Substitutions in a minibinder against a Lasiosphaeria NUDIX hydrolase domain-like protein

A tyrosine on a loop, flanked by a lysine and a glutamate, marked the binding site on this target, a NUDIX hydrolase domain-like protein from Lasiosphaeria. The binder was a helical protein of 94 residues. All structures and binding outcomes here were predicted by a model, not measured experimentally.

Target sequence: MDGIDASMEFRAADAFVMSCGTVTLDLALGKVLIVWNKKYEIFQLPKGRRNIDESMLDAAIRETYEETGHKVTPLCLNIATLATLPRDDKSKEYVSPKNKDVTDGYLSTDYLGGCVYPDPQAETDTLKAVLFFAAKGDSTATPVSGTQEAWEDLHARWMTIEDAASKLRFKGEVDAVRKAVENVRRSGVAFSG

Starting binder: MSRLERRLAAIENAPSATFALFRLLNLVDEVPPDADPVEVARQIIEAMRAARERLKAEGKPDPEFDRFFDRLDRHEGPVPLDELAAIARRVLRQ

Here is the predicted structure of the unmutated complex.
């Protein structure tokens, strides 16, 4: 069995959860939107399952609204990525992979990165993938109430980047926050954090 | 296999203490009304202990199990489900 085949694992859709979340920043006040999960008493990023036929970005924005009551919008950034340029831009100029990121300078609302891990909430062997997107929001806005499911007990918190990095339970989510800030700075976007 | 038995097995077979702690909290949240809560707590503790021992035997000792049992061992007598949940949350917060 070759090394690729030995390492490749197919997971059917009923054993592979696709979730989407955000790193939402208040750019003017230097804050990030975090969720206190009362059930587990941990801080986490807002995230949740994609609906059938929903885009990953739309799912991230919707889940952020449902879990926090905050309407947030995608943040267009110069994202460091291995994705390729859109079809109409690929005919321009060859850029050597070893010299630079071939997408540097291209502004997008693409994903920042993701986490893959066994789903701790599943009773059966289920793999979970979470993609994170950068978003922007207003930390002074009054959140809309009643947006959560009946079984959810989630509480929005706006924090400085430093506080979020110290309080988020999982290193992968801290890494997502730091990647968002890195891409904001890479983009020359004004940011107080 | 009953829902309770499946959930206890999920704790016992967890790949780490963090997973076992999440599964413990899920079970406590949905204990059937006709179940004896003292017996369910005992069963959860036994599943946690079995998971710890299995992972140790696999060469994967996990300090979160140690912290869980250190806190649990301070309790005298039967442990109520709400106390068990509080211990689990405290370990997760570290």
């Amino acid at each position: 069995m070759d090394g690729i085949d030995a390492s490749m694992e197919f997971r059917a859709a009923d054993a592979f959860v696709m979730s989407c979340g955000t790193v939402t920043l208040d750019l003017a006040l230097g804050k990030v939107l975090i969720v206190w999960n009362k059930k587990y008493e941990i801080f986490q990023l807002p995230k949740g399952r994609r609906n059938i036929d929903e885009s990953m970005l739309d799912a991230a924005i919707r889940e952020t609204y449902e879990e926090t009551g905050h309407k947030v919008t995608p943040l267009c950034l110069n994202i460091a990525t291995l994705a390729t340029l859109p079809r109409d831009d690929k005919s321009k100029e060859y850029v050597s992979p070893k010299n630079k990121d071939v997408t540097d300078g291209y502004l997008s609302t693409d994903y920042l990165g993701g986490c893959v891990y066994p789903d701790p909430q599943a009773e059966t062997d289920t793999l979970k993938a979470v993609l994170f997107f950068a978003a922007k929001g207003d930390s002074t806005a009054t959140p809309v109430s009643g947006t959560q499911e009946a079984w959810e007990d989630l509480h929005a918190r706006w924090m400085t980047i430093e506080d979020a990095a110290s309080k988020l339970r999982f290193k992968g989510e801290v890494d997502a926050v730091r990647k968002a800030v890195e891409n904001v700075r890479r983009s020359g976007v004004a940011f107080s954090g | 296999m009953s829902r309770l038995e499946r959930r206890l097995a999920a704790i016992e077979n967890a790949p780490s203490a963090t997973f076992a702690l999440f599964r413990l909290l899920n079970l406590v949240d949905e204990v059937p009304p006709d179940a004896d809560p003292v017996e369910v707590a005992r069963q959860i503790i036994e599943a946690m202990r079995a998971a710890r021992e299995r992972l140790k035997a696999e060469g994967k000792p996990d300090p979160e199990f140690d912290r869980f049992f250190d806190r649990l061992d301070r309790h005298e007598g039967p442990v109520p489900l709400d106390e068990l949940a509080a211990i689990a949350r405290r370990v997760l917060r570290q």

The binder's second helix lay across the target's Tyr40, Ile42, Pro118, Pro120 and Phe170. Around this largely hydrophobic patch, the target presented charged side chains: Glu123 to binder helix 1, Lys39 to helix 2, Arg169 to helix 4 and Glu41 to helix 5. Each step made substitutions in the best design so far and was judged against it.

1. The first step was p.Arg23Pro + p.Leu25Met, both in helix 2. Arg23 had grazed the target's Asp119, Pro120 and Ala122, while Leu25 rested on its Tyr40. The predicted effect was much weaker binding, and the pair was dropped. The model could not place the binder with confidence. Proline lacks the amide hydrogen a helix needs and may have distorted this one, though the methionine was not tested separately.

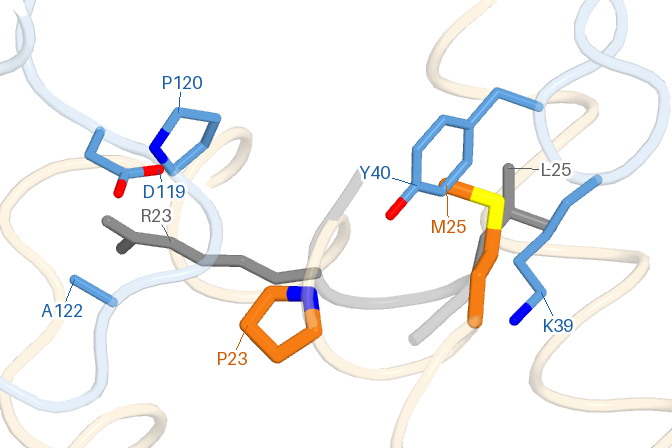
Binder p.Leu25Met and p.Arg23Pro, with old side chains gray and new ones orange, beside target Lys39, Tyr40, Asp119, Pro120 and Ala122 in blue. In every panel, a dashed line is a polar contact in that particular model; only those that persist from model to model count as bonds in the text.

2. Next came p.Phe19Leu + p.Phe22Leu + p.Leu25Phe, also in helix 2. Phe19 had covered the target's Pro118 and Pro120, Phe22 its Tyr40, Ile42, Pro120 and Phe170, and Leu25 its Tyr40. The predicted effect on binding was strongly detrimental, so none was kept. No reliable pose emerged. Redistributing so much bulk probably spoiled the fit of the hydrophobic face, but no single substitution could be blamed.

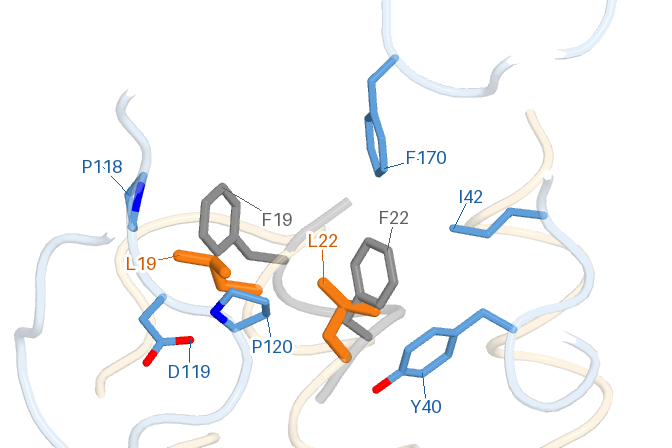
Binder p.Phe22Leu and p.Phe19Leu with target Tyr40, Ile42, Pro118, Pro120 and Phe170.

3. The pair p.Asn26Asp + p.Leu92Val changed helices 2 and 5. Asn26 had hydrogen-bonded to the target's Lys39 and Tyr40, and the Leu92 backbone to its Arg169. According to the model, the pair likely diminished binding greatly, and it was discarded. The binder's position became uncertain. Aspartate cannot donate hydrogen bonds as the asparagine amide does, and β-branched valine suits helices less well than leucine; either could have mattered.

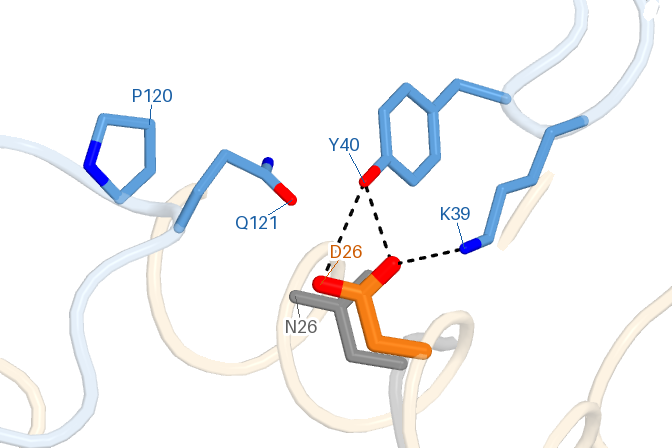
Binder p.Asn26Asp with target Lys39, Tyr40, Pro120 and Gln121.

4. With p.Phe22Val + p.Glu64Asp, the changes fell on the ring in the middle of the hydrophobic patch and on a helix 4 glutamate salt-bridged to target Arg169. Binding was predicted to become much weaker, and the starting design stayed. There was no dependable complex to inspect. Valine was plausibly too short to span the target's Tyr40, Pro120 and Phe170, although the aspartate may have contributed.

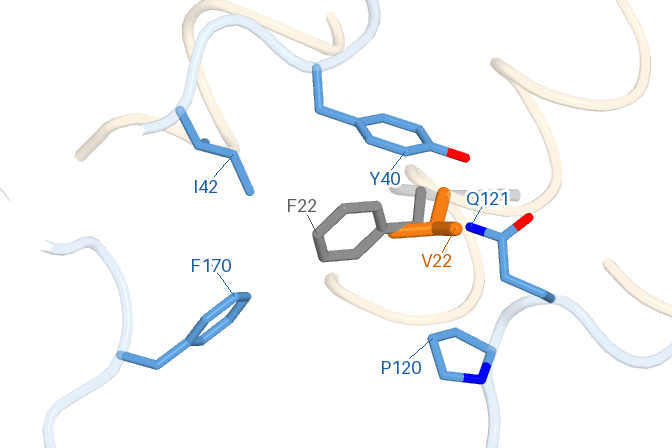
Binder p.Phe22Val with target Tyr40, Ile42, Pro120 and Phe170.

5. This step combined p.Arg7Leu + p.Leu92Phe. Arg7, in helix 1, had lain against target Glu123 in a salt bridge, and Leu92 had its backbone bond to target Arg169. The computed effect on binding was severely detrimental, and both were set aside. The model settled on no convincing arrangement. Lost charge pairing, crowding by the rigid new ring, or both might have been responsible.

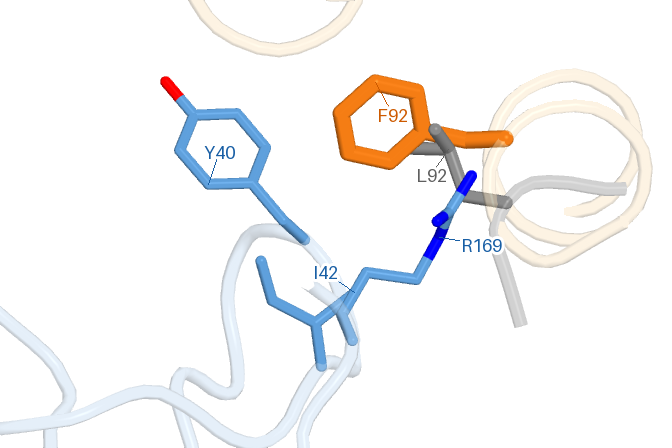
Binder p.Leu92Phe with target Tyr40, Ile42 and Arg169.

6. Then came p.Glu12Ala + p.Phe19Leu. Glu12, in helix 1, had made no lasting target contact, whereas Phe19 sat on the target's Pro118 and Pro120. From what the model said, the pair likely enhanced binding greatly, and both were carried forward. Leu19 kept the proline contacts, Ala12 stayed off the target, and binder Asn26 gained a hydrogen bond to the backbone of target Pro120. The smaller leucine may have let helix 2 settle closer, or alanine may have steadied helix 1. Evidently Leu19 was tolerable without its companions from step 2.

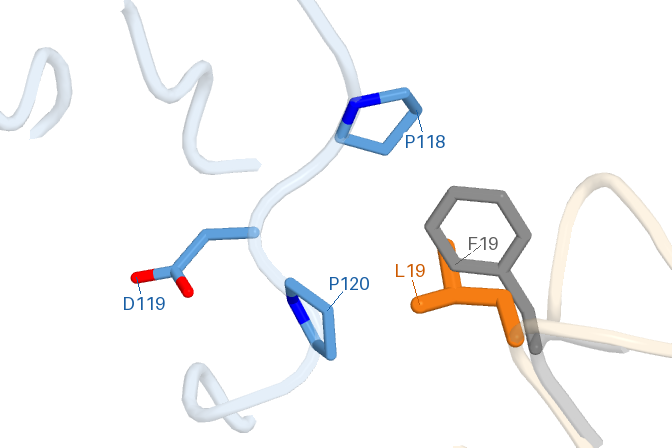
Binder p.Phe19Leu with target Pro118, Asp119 and Pro120.

7. The set p.Arg7Ile + p.Leu19Met + p.Gln94Met replaced the arginine paired with target Glu123, the leucine on the target's prolines, and the terminal glutamine that brushed its Arg169. The predicted effect was weaker binding, so the set was dropped. Ile7 still touched Glu123 but could form no salt bridge, Met19 retained both proline contacts, and Met94 found no regular partner. The missing charge was the simplest explanation, though not an isolated one.

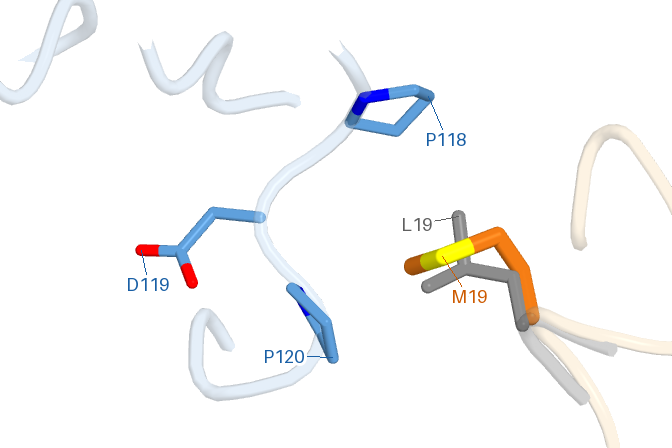
Binder p.Leu19Met with target Pro118, Asp119 and Pro120.

8. Next was p.Phe22Met + p.Arg89Lys. Phe22 had occupied the hydrophobic patch, while Arg89, in helix 5, hydrogen-bonded to the backbone of target Lys39 and leaned on the adjacent Tyr40 and Glu41. The modelled effect on binding was strongly detrimental, and the variant was discarded. Its placement was too uncertain to read. Lysine may have lacked the reach and flat, hydrogen-bonding guanidinium of arginine, but this step alone could not separate the substitutions.

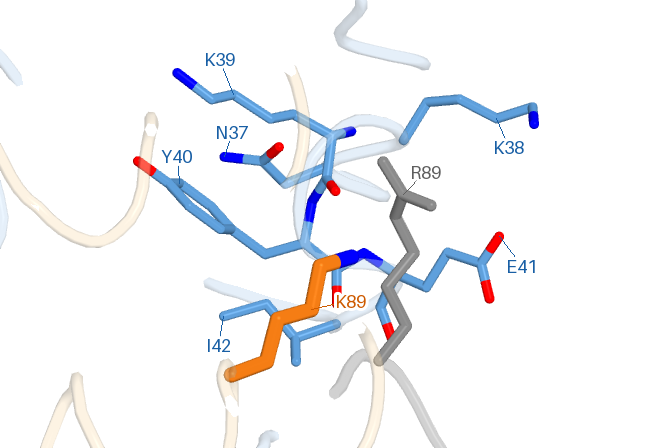
Binder p.Arg89Lys, laid onto the earlier design's pose, with target Lys39, Tyr40, Glu41 and their neighbors.

9. The combination p.Arg3Glu + p.Leu25Glu + p.Glu64Ile spanned helices 1, 2 and 4. Arg3 and Glu64 had formed salt bridges with the target's Glu123 and Arg169 respectively, and Leu25 had lain on its Tyr40. The model predicted greatly diminished binding, and nothing was retained. No trustworthy pose remained. Glu3 would be expected to repel Glu123, and Glu25 put a charge where a nonpolar side chain had met the tyrosine.

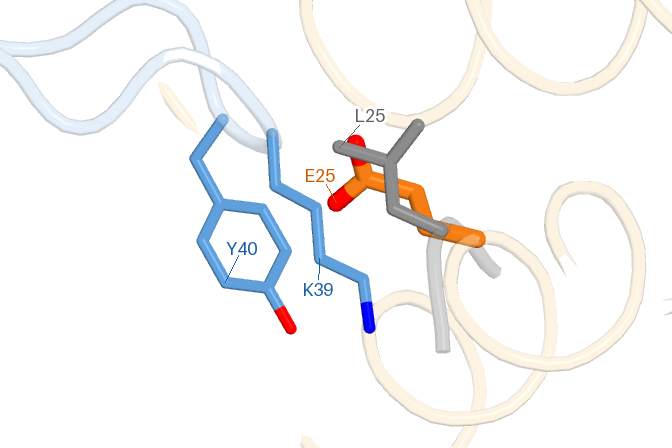
Binder p.Leu25Glu with target Lys39 and Tyr40.

10. This step made p.Asp29Tyr + p.Gln94Ile. Asp29, in helix 2, had rested against target Lys39 in a salt bridge, and Gln94 had only skimmed target Arg169. Predicted binding became much weaker, so the step 6 design stood. The model could not seat the variant reliably. A bulky ring may have fitted poorly beside Lys39, though there were no contacts to confirm this.

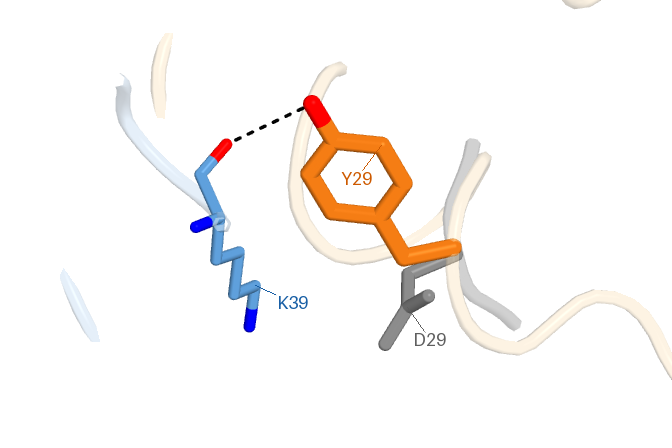
Binder p.Asp29Tyr with target Lys39.

11. Then followed p.Arg23Tyr + p.Asp29Lys + p.Glu64Asp. Arg23 had hydrogen-bonded to the backbone of target Ala122, while Asp29 and Glu64 paired with the target's Lys39 and Arg169. The predicted effect on binding was heavily detrimental, and the set was dropped. Tyr23 lay on target Pro120 without the hydrogen bond, Lys29 met Lys39, and Asp64 hardly reached Arg169. Binder Thr18 gained a hydrogen bond to Arg169, but binder Ala10 left target Glu123. The apposed lysines and the lost backbone bond were plausible costs.

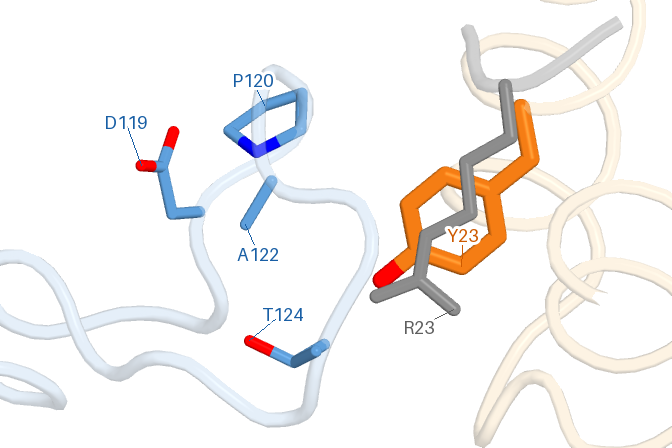
Binder p.Arg23Tyr with target Asp119, Pro120, Ala122 and Thr124.

12. The pair p.Phe22Met + p.Pro32Asp replaced the ring among the target's Tyr40, Ile42, Pro120 and Phe170, along with a loop proline that had no consistent target contact. By the model's account, it likely enhanced binding, and both substitutions were kept. Met22 held all those partners except Ile42, and Asp32 acquired none. Binder Thr18 hydrogen-bonded to target Arg169, binder Arg23 to the backbone of target Asp119, and binder Leu92 reached Tyr40, although binder Asp29 lost its salt bridge. Flexible methionine may have let the interface resettle, but an indirect effect of the loop was also possible. In hindsight, suspicion for step 8 fell on Lys89.

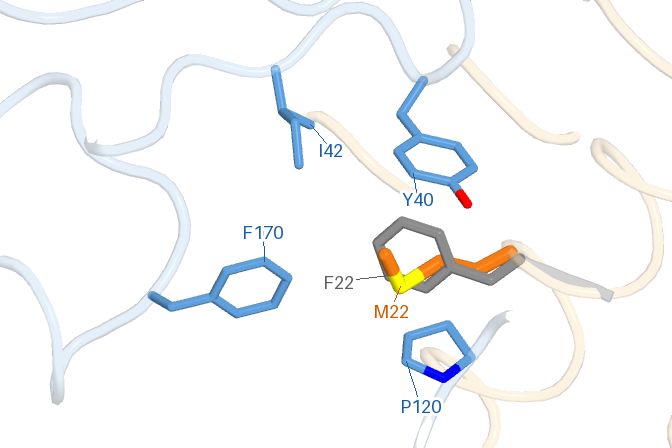
Binder p.Phe22Met with target Tyr40, Ile42, Pro120 and Phe170.

13. Next came p.Leu19Ile + p.Leu92Ala + p.Gln94Tyr. Leu19 had covered the target's prolines, Leu92 had touched its Tyr40 and bonded to its Arg169, and Gln94 had grazed that arginine. The computed effect was much weaker binding, and none was adopted. Ile19 kept the proline contacts, Ala92 kept the backbone bond but lost Tyr40, and Tyr94 engaged nothing steadily. Packing also disappeared between binder Thr18 and target Phe170, and between binder Arg93 and target Glu41. Trimming position 92 probably loosened the hold of helix 5, and branching at 19 may have shifted helix 2.

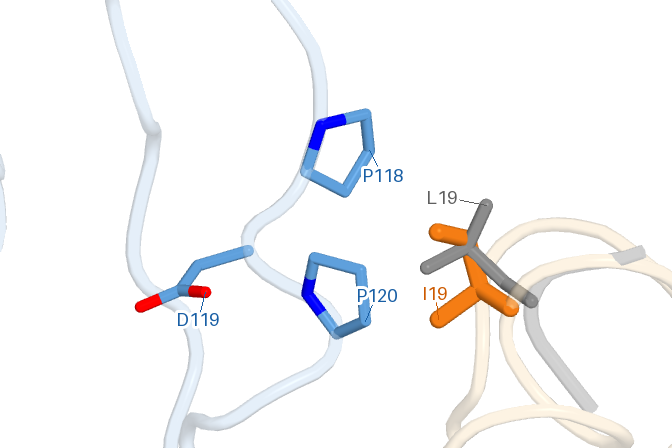
Binder p.Leu19Ile with target Pro118, Asp119 and Pro120.

14. In p.Arg7Lys + p.Asp29Ser + p.Leu92Met, the outgoing residues had respectively paired with target Glu123, rested on target Lys39, and contacted target Tyr40 and Arg169. The computed effect on binding was about neutral, and the step 12 design remained. Lys7 preserved the salt bridge, although binder Arg3 lost its own, and Ser29 scarcely met Lys39. Met92 exchanged Tyr40 for target Ile42 and kept the backbone bond. Retaining a positive charge at 7 and a sizeable, flexible hydrophobe at 92 apparently sufficed.

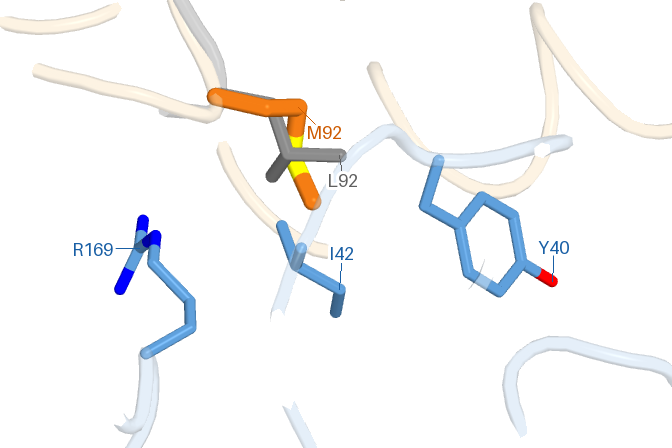
Binder p.Leu92Met with target Tyr40, Ile42 and Arg169.

15. The set p.Pro15Thr + p.Val31Ala + p.Glu64Gln altered two loop positions and helix 4. Pro15 had lain against target Pro118, Val31 had no persistent target contact, and Glu64 had salt-bridged to target Arg169. From what the model said, the set likely enhanced binding, and it was carried forward. Thr15 and Gln64 only brushed the former partners, and Ala31 remained uninvolved. The contacts did not explain the gain, but the salt bridge was evidently dispensable here.

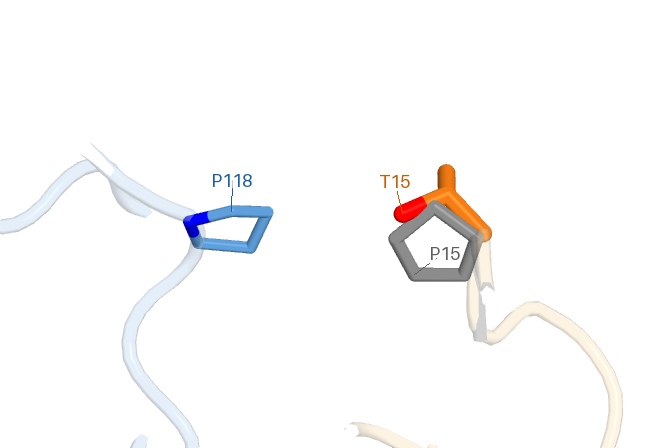
Binder p.Pro15Thr with target Pro118.

The best design overall came from step 15 and was predicted to bind far better than the start. It carried p.Glu12Ala + p.Pro15Thr + p.Phe19Leu + p.Phe22Met + p.Val31Ala + p.Pro32Asp + p.Glu64Gln, and its interface was modelled with confidence.

Final binder: MSRLERRLAAIANATSATLALMRLLNLVDEADPDADPVEVARQIIEAMRAARERLKAEGKPDPQFDRFFDRLDRHEGPVPLDELAAIARRVLRQ

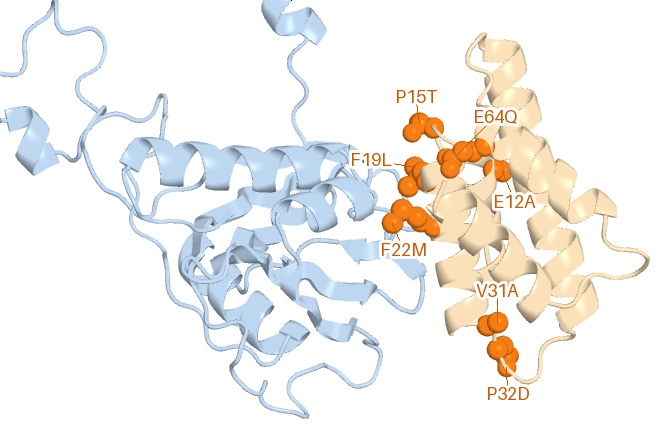
The whole final complex, with the target pale blue, the binder pale orange and side chains that differ from the start as orange spheres.

For this target, the predictions favored an aliphatic face on binder helix 2: Leu19 on the target's Pro118 and Pro120, Met22 among its Tyr40, Pro120 and Phe170, and Leu25 on Tyr40. Hydrogen bonds framed that face, from Thr18 to target Arg169, from Arg23 to the backbone of target Asp119, and from Asn26 to the target loops bearing Tyr40 and Pro120. On helix 5 they favored Arg89 and Arg93 against target Glu41, with leucine or methionine at 92. On helix 1 they favored positive charge toward target Glu123, supplied by Arg3, Arg6 and Arg7, with lysine tolerated at 7. Acids at binder positions 29 and 64 appeared optional.

The predictions disfavored designs with proline within helix 2, valine at 22, acids at 3, 25 or 26, a nonpolar residue at 7, tyrosine or lysine at 29, lysine at 89, or a small or aromatic residue at 92. Because every substitution arrived with others, these preferences remained inferences from combinations.